Biochemist: The target is a MarR family transcriptional regulator from Spirochaetales: MGFPGEILHPGSLRSKAEGSYLVHGGPHETDFVFSLVRIVADYFLRSRGLNFPRMMILFRLAHKGQCSVSDISHHMQISAPGASQLLDKLVEVGYVSRAENNDDRRMRNIEITSKGLALVQELKKEHQQKLITLMEAVPLQEREQLRKSLETLNRILRSMQ

The starting minibinder is: MSEERREAEEIYDQFWRVLENIYEAPDDGDNEEILPEVEELLKRMFSERSGVEGDPVSFYLALMLYFLRRRRRRR

Computed backbone of the complex, before any changes:
Amino acid sequence: MGFPGEILHPGSLRSKAEGSYLVHGGPHETDFVFSLVRIVADYFLRSRGLNFPRMMILFRLAHKGQCSVSDISHHMQISAPGASQLLDKLVEVGYVSRAENNDDRRMRNIEITSKGLALVQELKKEHQQKLITLMEAVPLQEREQLRKSLETLNRILRSMQ
Amino acid sequence: MSEERREAEEIYDQFWRVLENIYEAPDDGDNEEILPEVEELLKRMFSERSGVEGDPVSFYLALMLYFLRRRRRRR
Repeated sequence: MGFPGEILHPGSLRSKAEGSYLVHGGPHETDFVFSLVRIVADYFLRSRGLNFPRMMILFRLAHKGQCSVSDISHHMQISAPGASQLLDKLVEVGYVSRAENNDDRRMRNIEITSKGLALVQELKKEHQQKLITLMEAVPLQEREQLRKSLETLNRILRSMQ
Repeated sequence: MSEERREAEEIYDQFWRVLENIYEAPDDGDNEEILPEVEELLKRMFSERSGVEGDPVSFYLALMLYFLRRRRRRR
């Protein structure tokens, strides 16, 4: 289960990062980022019956309205059984539902419920409140630099669509 | 609301939009040329914050980096 070894150990990626700090398999900048995301997300999400993969599925469904199991498997880079298992948990807790009579798995057959959408909105609101509090204490010049960097990221990412 | 609060809300909306754009971006081959540039920008922003527990900026930056790396590994 999980990703092929190419995802974690591609020759081209390792070559590009060879001049960096990725050599030992210990915490490097990208490995540190993964660890930080898992720790913060897991701590924040545990009380809601979520973990990081389940949260990301909910965010995708909240944005798109519905997806197929195949789409989730492809987007999350996990096997179809693994995607189905994650979705089963979300169905169990009532955050998503499966279409009853969908003949085509490539079509929309997983939807977020109103309970799931409310949870996504609550998570966004909690993080928004924390960010707002932090940003109110940051000098204007640094806030403007952050805003410009985010605008650049959004422009680059939209050009990929 | 104060000007600081309104500006912070706008910054939060941009964080959220970045996550949506990363998550919804097509998995076409052209992503490989753009991903290194985006990853480098995110790394720079992340390293300047050194964020840990409960820091929402660090949380969103980490999410963005996580998704970018997973998308590069789809094939």

Structural biologist: All the structures and binding effects here come from computation, not measurement.

Biochemist: Does F67M+R69A reduce the binder's predicted affinity?

Structural biologist: Yes, it is predicted to. Both edits are in helix 3, but neither this candidate nor the start can be placed reliably on the target, so contacts offer no explanation. The start remains our reference.

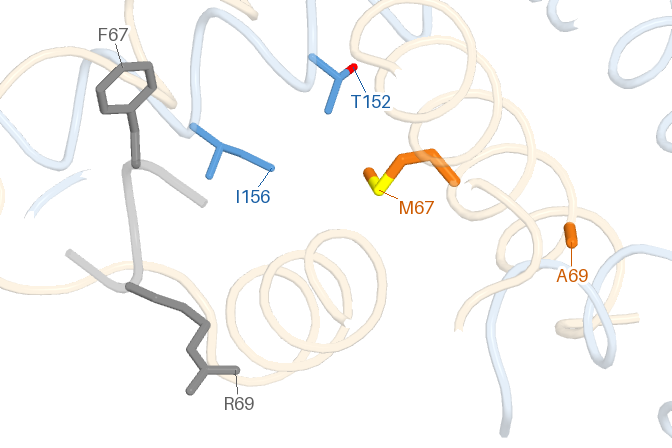
F67M+R69A near target T152 and I156, with the old binder laid onto the new pose, old side chains gray, new ones orange and target residues blue. Only one of the repeated predictions is pictured each time, with dashes for its possible hydrogen bonds; the description keeps to bonds found in a majority of the models.

Biochemist: Is predicted binding lost with L63M?

Structural biologist: No, the model shows a gain, and this becomes the reference. The binder now adopts a credible pose, with M63 in helix 3 grazing target V37. Flexible methionine may fit better than branched leucine, though so light a contact explains little.

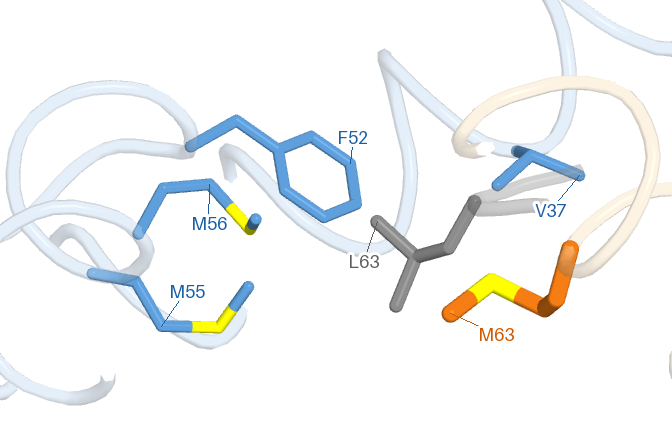
L63M with target V37, F52, M55 and M56.

Biochemist: Would you expect R17Y+Y23S+P56L to make a stronger or weaker binder?

Structural biologist: Weaker, by prediction. In helix 1, Y17 adds contacts with target L157, R158 and Q161, but small S23 gives up tyrosine's packing against target M56 and R60. In helix 3, position 56 moves from target L134 and V138 to F44. The pose shifts and hydrogen bonds to target Q129 and N154 disappear, so blame is hard to assign.

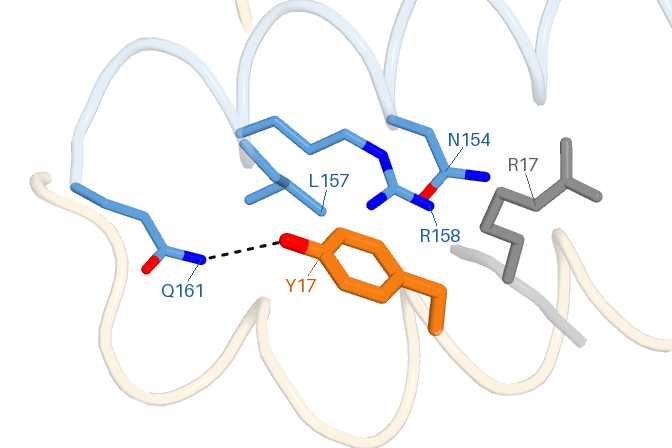
R17Y with target N154, L157, R158 and Q161.

Biochemist: Relative to the reference, is R5E modelled as tighter or looser?

Structural biologist: Far looser, with no dependable pose predicted. R5 in helix 1 hydrogen-bonds to target Q129, rests against I132 and forms a salt bridge with E136. In this arrangement, glutamate would presumably turn that attraction into repulsion.

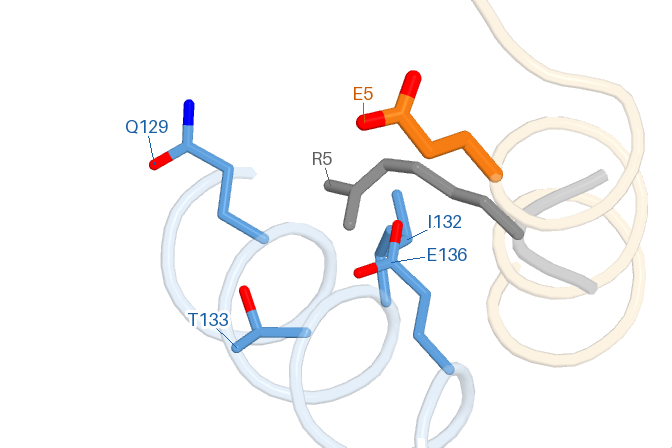
R5E with target Q129, I132, T133 and E136.

Biochemist: Does A8E+V52I retain, exceed or fall short of the reference's computed binding?

Structural biologist: It is computed to fall far short, and its placement becomes uncertain. A8 in helix 1 nestles against target I132, M135 and E136, while binder loop residue V52 has no lasting contact. Glutamate may be too large and too negative for that patch, but the edits aren't separated.

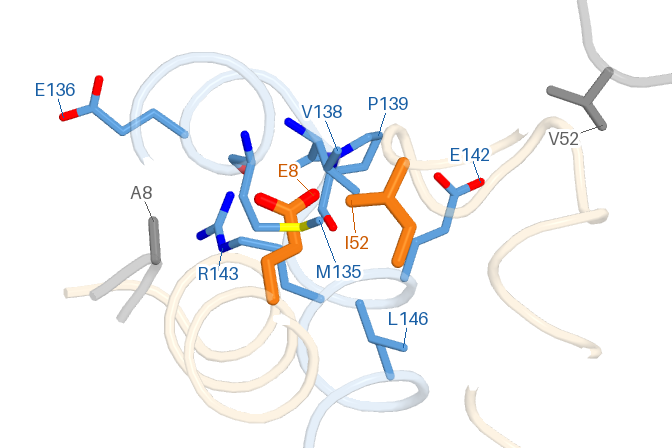
A8E+V52I laid onto the earlier pose, near target M135, E136, E142 and R143.

Biochemist: What happens to predicted binding with Y23W+A62S?

Structural biologist: It improves in the model, and both edits join the reference. The contacts don't readily explain why. W23 only brushes target M56, where tyrosine lay against M56 and R60, and position 62 in helix 3 trades packing on target V33 for a glancing contact with F34. Binder R5 does gain a hydrogen bond to target T133.

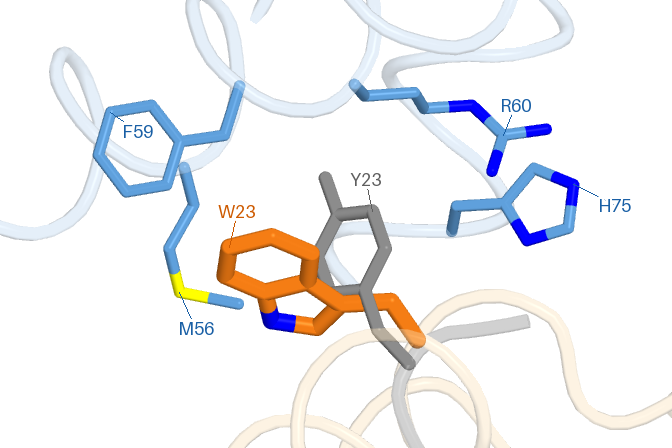
Y23W with target M56, F59, R60 and H75.

Biochemist: Does Y12F+I22L reduce the expected affinity?

Structural biologist: Yes, a large drop is expected. Both sit in helix 1. Losing its hydroxyl, residue 12 keeps target Q128 and L131 but exchanges I132 for K124, while residue 22 still meets target L157. The binder shifts and its R5 loses target Q129, T133 and E136, which may be the real cost.

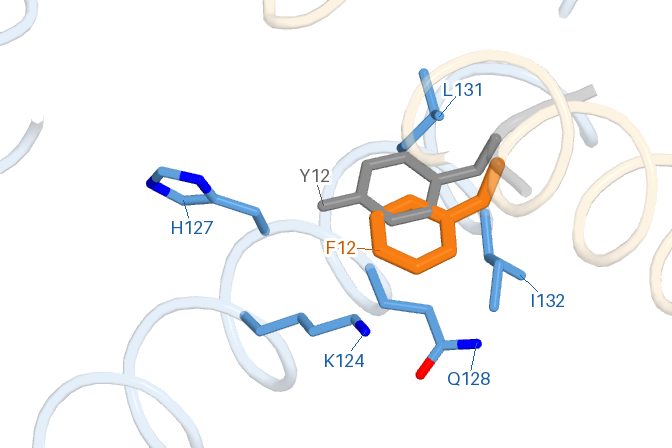
Y12F with target K124, H127, Q128, L131 and I132.

Biochemist: Is modelled binding lost with R5Q+Y12F+L65A?

Structural biologist: Yes, it is predicted to decline steeply. Neutral Q5 keeps target I132 but lacks arginine's salt bridge and hydrogen bonds. F12 lies along target K124, H127, Q128 and L131 in a shifted pose, and position 65 in helix 3 makes no steady contact either way. Losing the polar anchor without adequate compensation is one plausible cause.

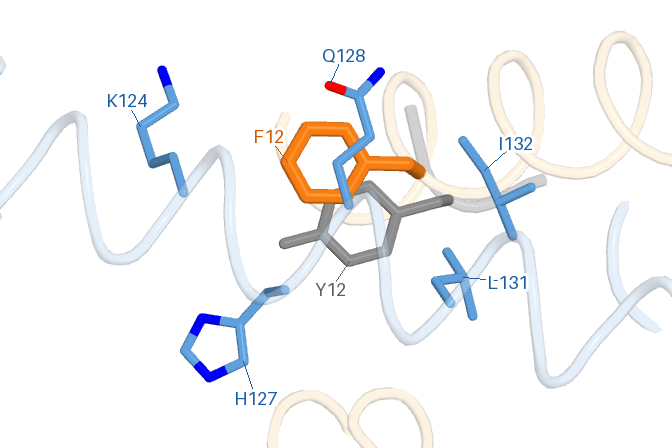
Y12F with target K124, H127, Q128, L131 and I132.

Biochemist: Would F15V+S62T give a stronger or weaker binder in the model?

Structural biologist: Much weaker, with no clear pose predicted. F15 in helix 1 leans on target L131, which valine may be too short to reach. Threonine also adds a methyl group where binder S62 skims target F34, so either edit could matter.

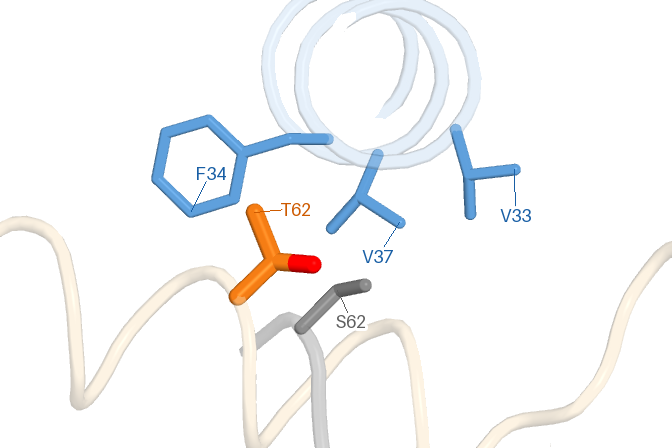
S62T laid onto the earlier pose, with target V33, F34 and V37.

Biochemist: Against the reference, is R17E+E37I+V52P predicted to be tighter or looser?

Structural biologist: Tighter, by prediction, and all three carry forward. E17 keeps target N154 and adds a salt bridge to R158. In helix 2, I37 reaches target L153 where glutamate had no stable partner, and loop residue 52 grazes target V40 instead of M1. Better matching of charge and hydrophobic surface may both contribute. The pose also shifts, taking binder R5 away from target Q129, T133 and E136.

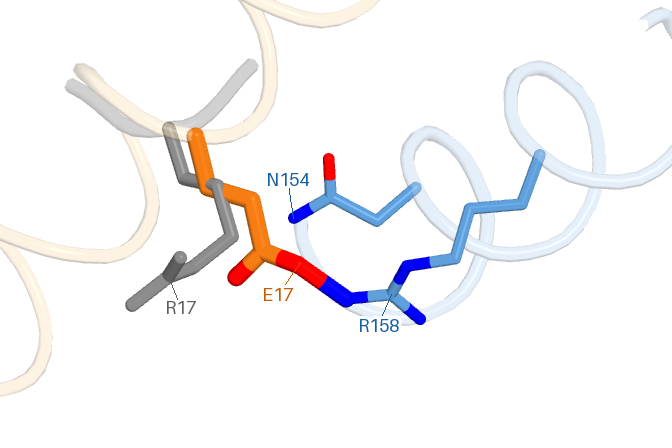
R17E with target N154 and R158.

Biochemist: Does N21S+L42S retain, exceed or fall short of that predicted binding?

Structural biologist: It falls far short in the model. In helix 1, S21 still touches target L157 but loses asparagine's hydrogen bonds to N154 and Q161. In helix 2, S42 loses leucine's contact with target V33. Serine seems too small at one or both sites.

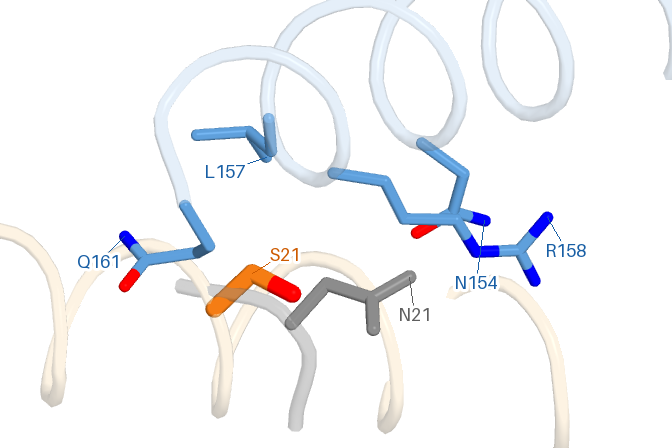
N21S with target N154, L157, R158 and Q161.

Biochemist: What happens to computed binding with F59W+R72I?

Structural biologist: It is expected to weaken. The binder's F59, in helix 3, sits among target A41, F52, M55 and H127. Tryptophan loses the F52 contact, perhaps because its larger ring fits less well. Binder loop position 72 has no persistent contact before or after.

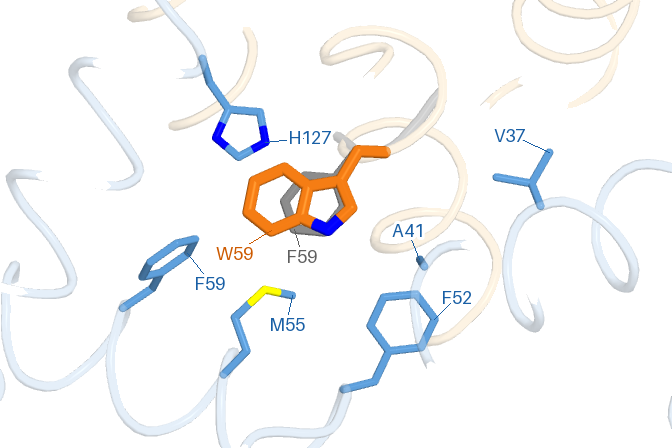
Binder F59W with target V37, A41, F52, M55, F59 and H127.

Biochemist: Does E39D reduce predicted affinity?

Structural biologist: No, the prediction is about the same, and the reference keeps E39. Either acid at this helix 2 position only skirts target T30, so length probably matters little.

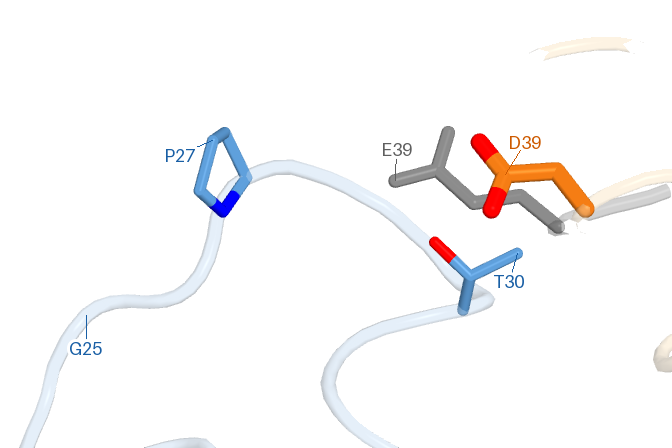
E39D with target G25, P27 and T30.

Biochemist: Is predicted binding lost with R5E+Y12F?

Structural biologist: No, a gain is predicted, making this the reference. Residue 5 touches only target I132 before and after, so there is now no salt bridge to sacrifice. F12 gives up tyrosine's hydrogen bond to the target's K124 backbone but adds H127. Binder W16 and W23 gain target M56 and I72 respectively, and binder E20 forms a salt bridge with target R60. The earlier pose shift may explain why edits from losing candidates now work together.

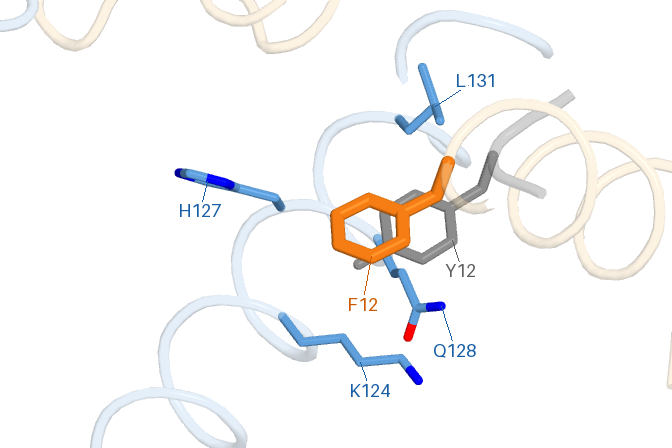
Y12F with target K124, H127, Q128 and L131.

Biochemist: Would you expect V18M to bind more strongly or more weakly?

Structural biologist: More weakly, by prediction. In helix 1, methionine extends beyond valine's packing on target L153 to L150, N154 and L157. However, binder W16, L42 and F46 lose target M56, V33 and V37 respectively, suggesting that extra bulk here disturbs the fit elsewhere.

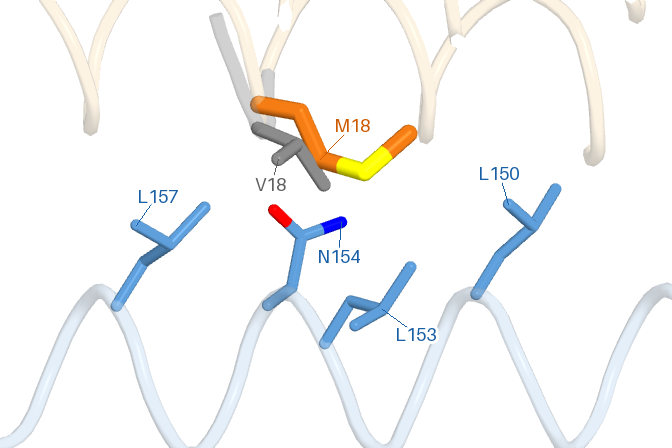
V18M with target L150, L153, N154 and L157.

Biochemist: Is F12Y+I37T modelled as tighter or looser than the reference?

Structural biologist: Far looser in the model. Y12 loses target H127, while T37 still meets target L153 but brings a hydroxyl to a hydrophobic contact. Packing on target L45, M55 and M56 also thins. Added polarity at either site could be responsible.

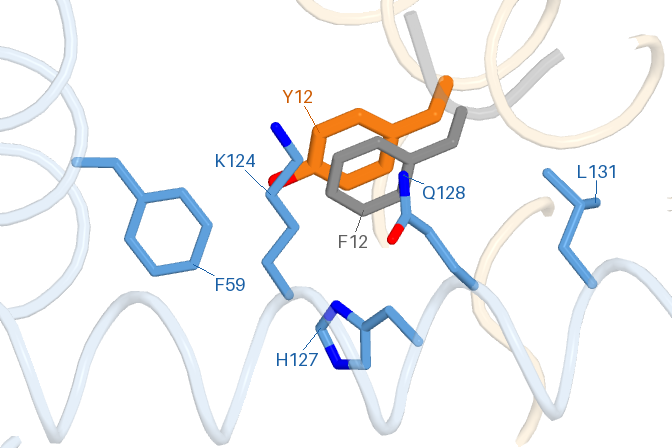
F12Y with target F59, K124, H127, Q128 and L131.

Biochemist: Which design comes out best overall?

Structural biologist: The one carrying R5E+Y12F+R17E+Y23W+E37I+V52P+A62S+L63M, predicted to bind far better than the start, with a confidently modelled interface: MSEEEREAEEIFDQFWEVLENIWEAPDDGDNEEILPIVEELLKRMFSERSGPEGDPVSFYLSMMLYFLRRRRRRR

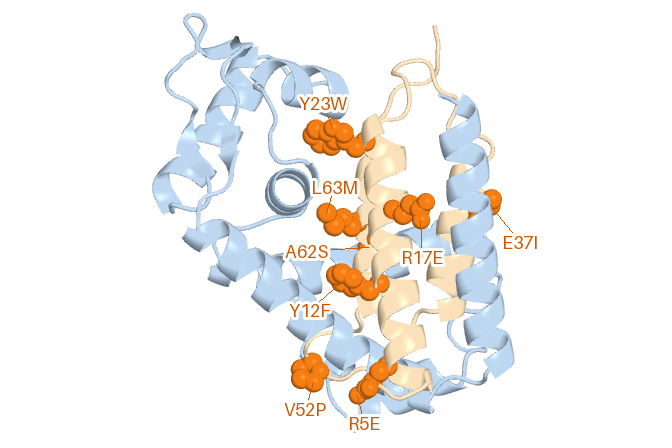
The final complex, with the target pale blue, the binder pale orange and side chains that differ from the start as orange spheres.

Biochemist: What does this target want from a binder?

Structural biologist: The predictions favor hydrophobic packing from all three helices. On helix 1, that means aromatic F12 and F15 against target L131, small A8 beside target I132, and W23 among target M56, I72 and H75. Compact V18 and helix 2's nonpolar I37 share target L153. On helix 3, F59 and flexible M63 cover target F52 and M55.

They also favor matched polar partners: binder E17 with target R158, binder E20 and E24 with target R60, and binder N21 hydrogen-bonding to target N154.

They disfavor extra bulk at binder positions 8, 18 and 59, smaller side chains at 15, 21, 23 and 42, and polarity at 37, although most of that evidence comes from combined edits. Positions 5 and 12 appear to depend on the pose, so the predictions argue against removing R5 while it still pairs with target E136.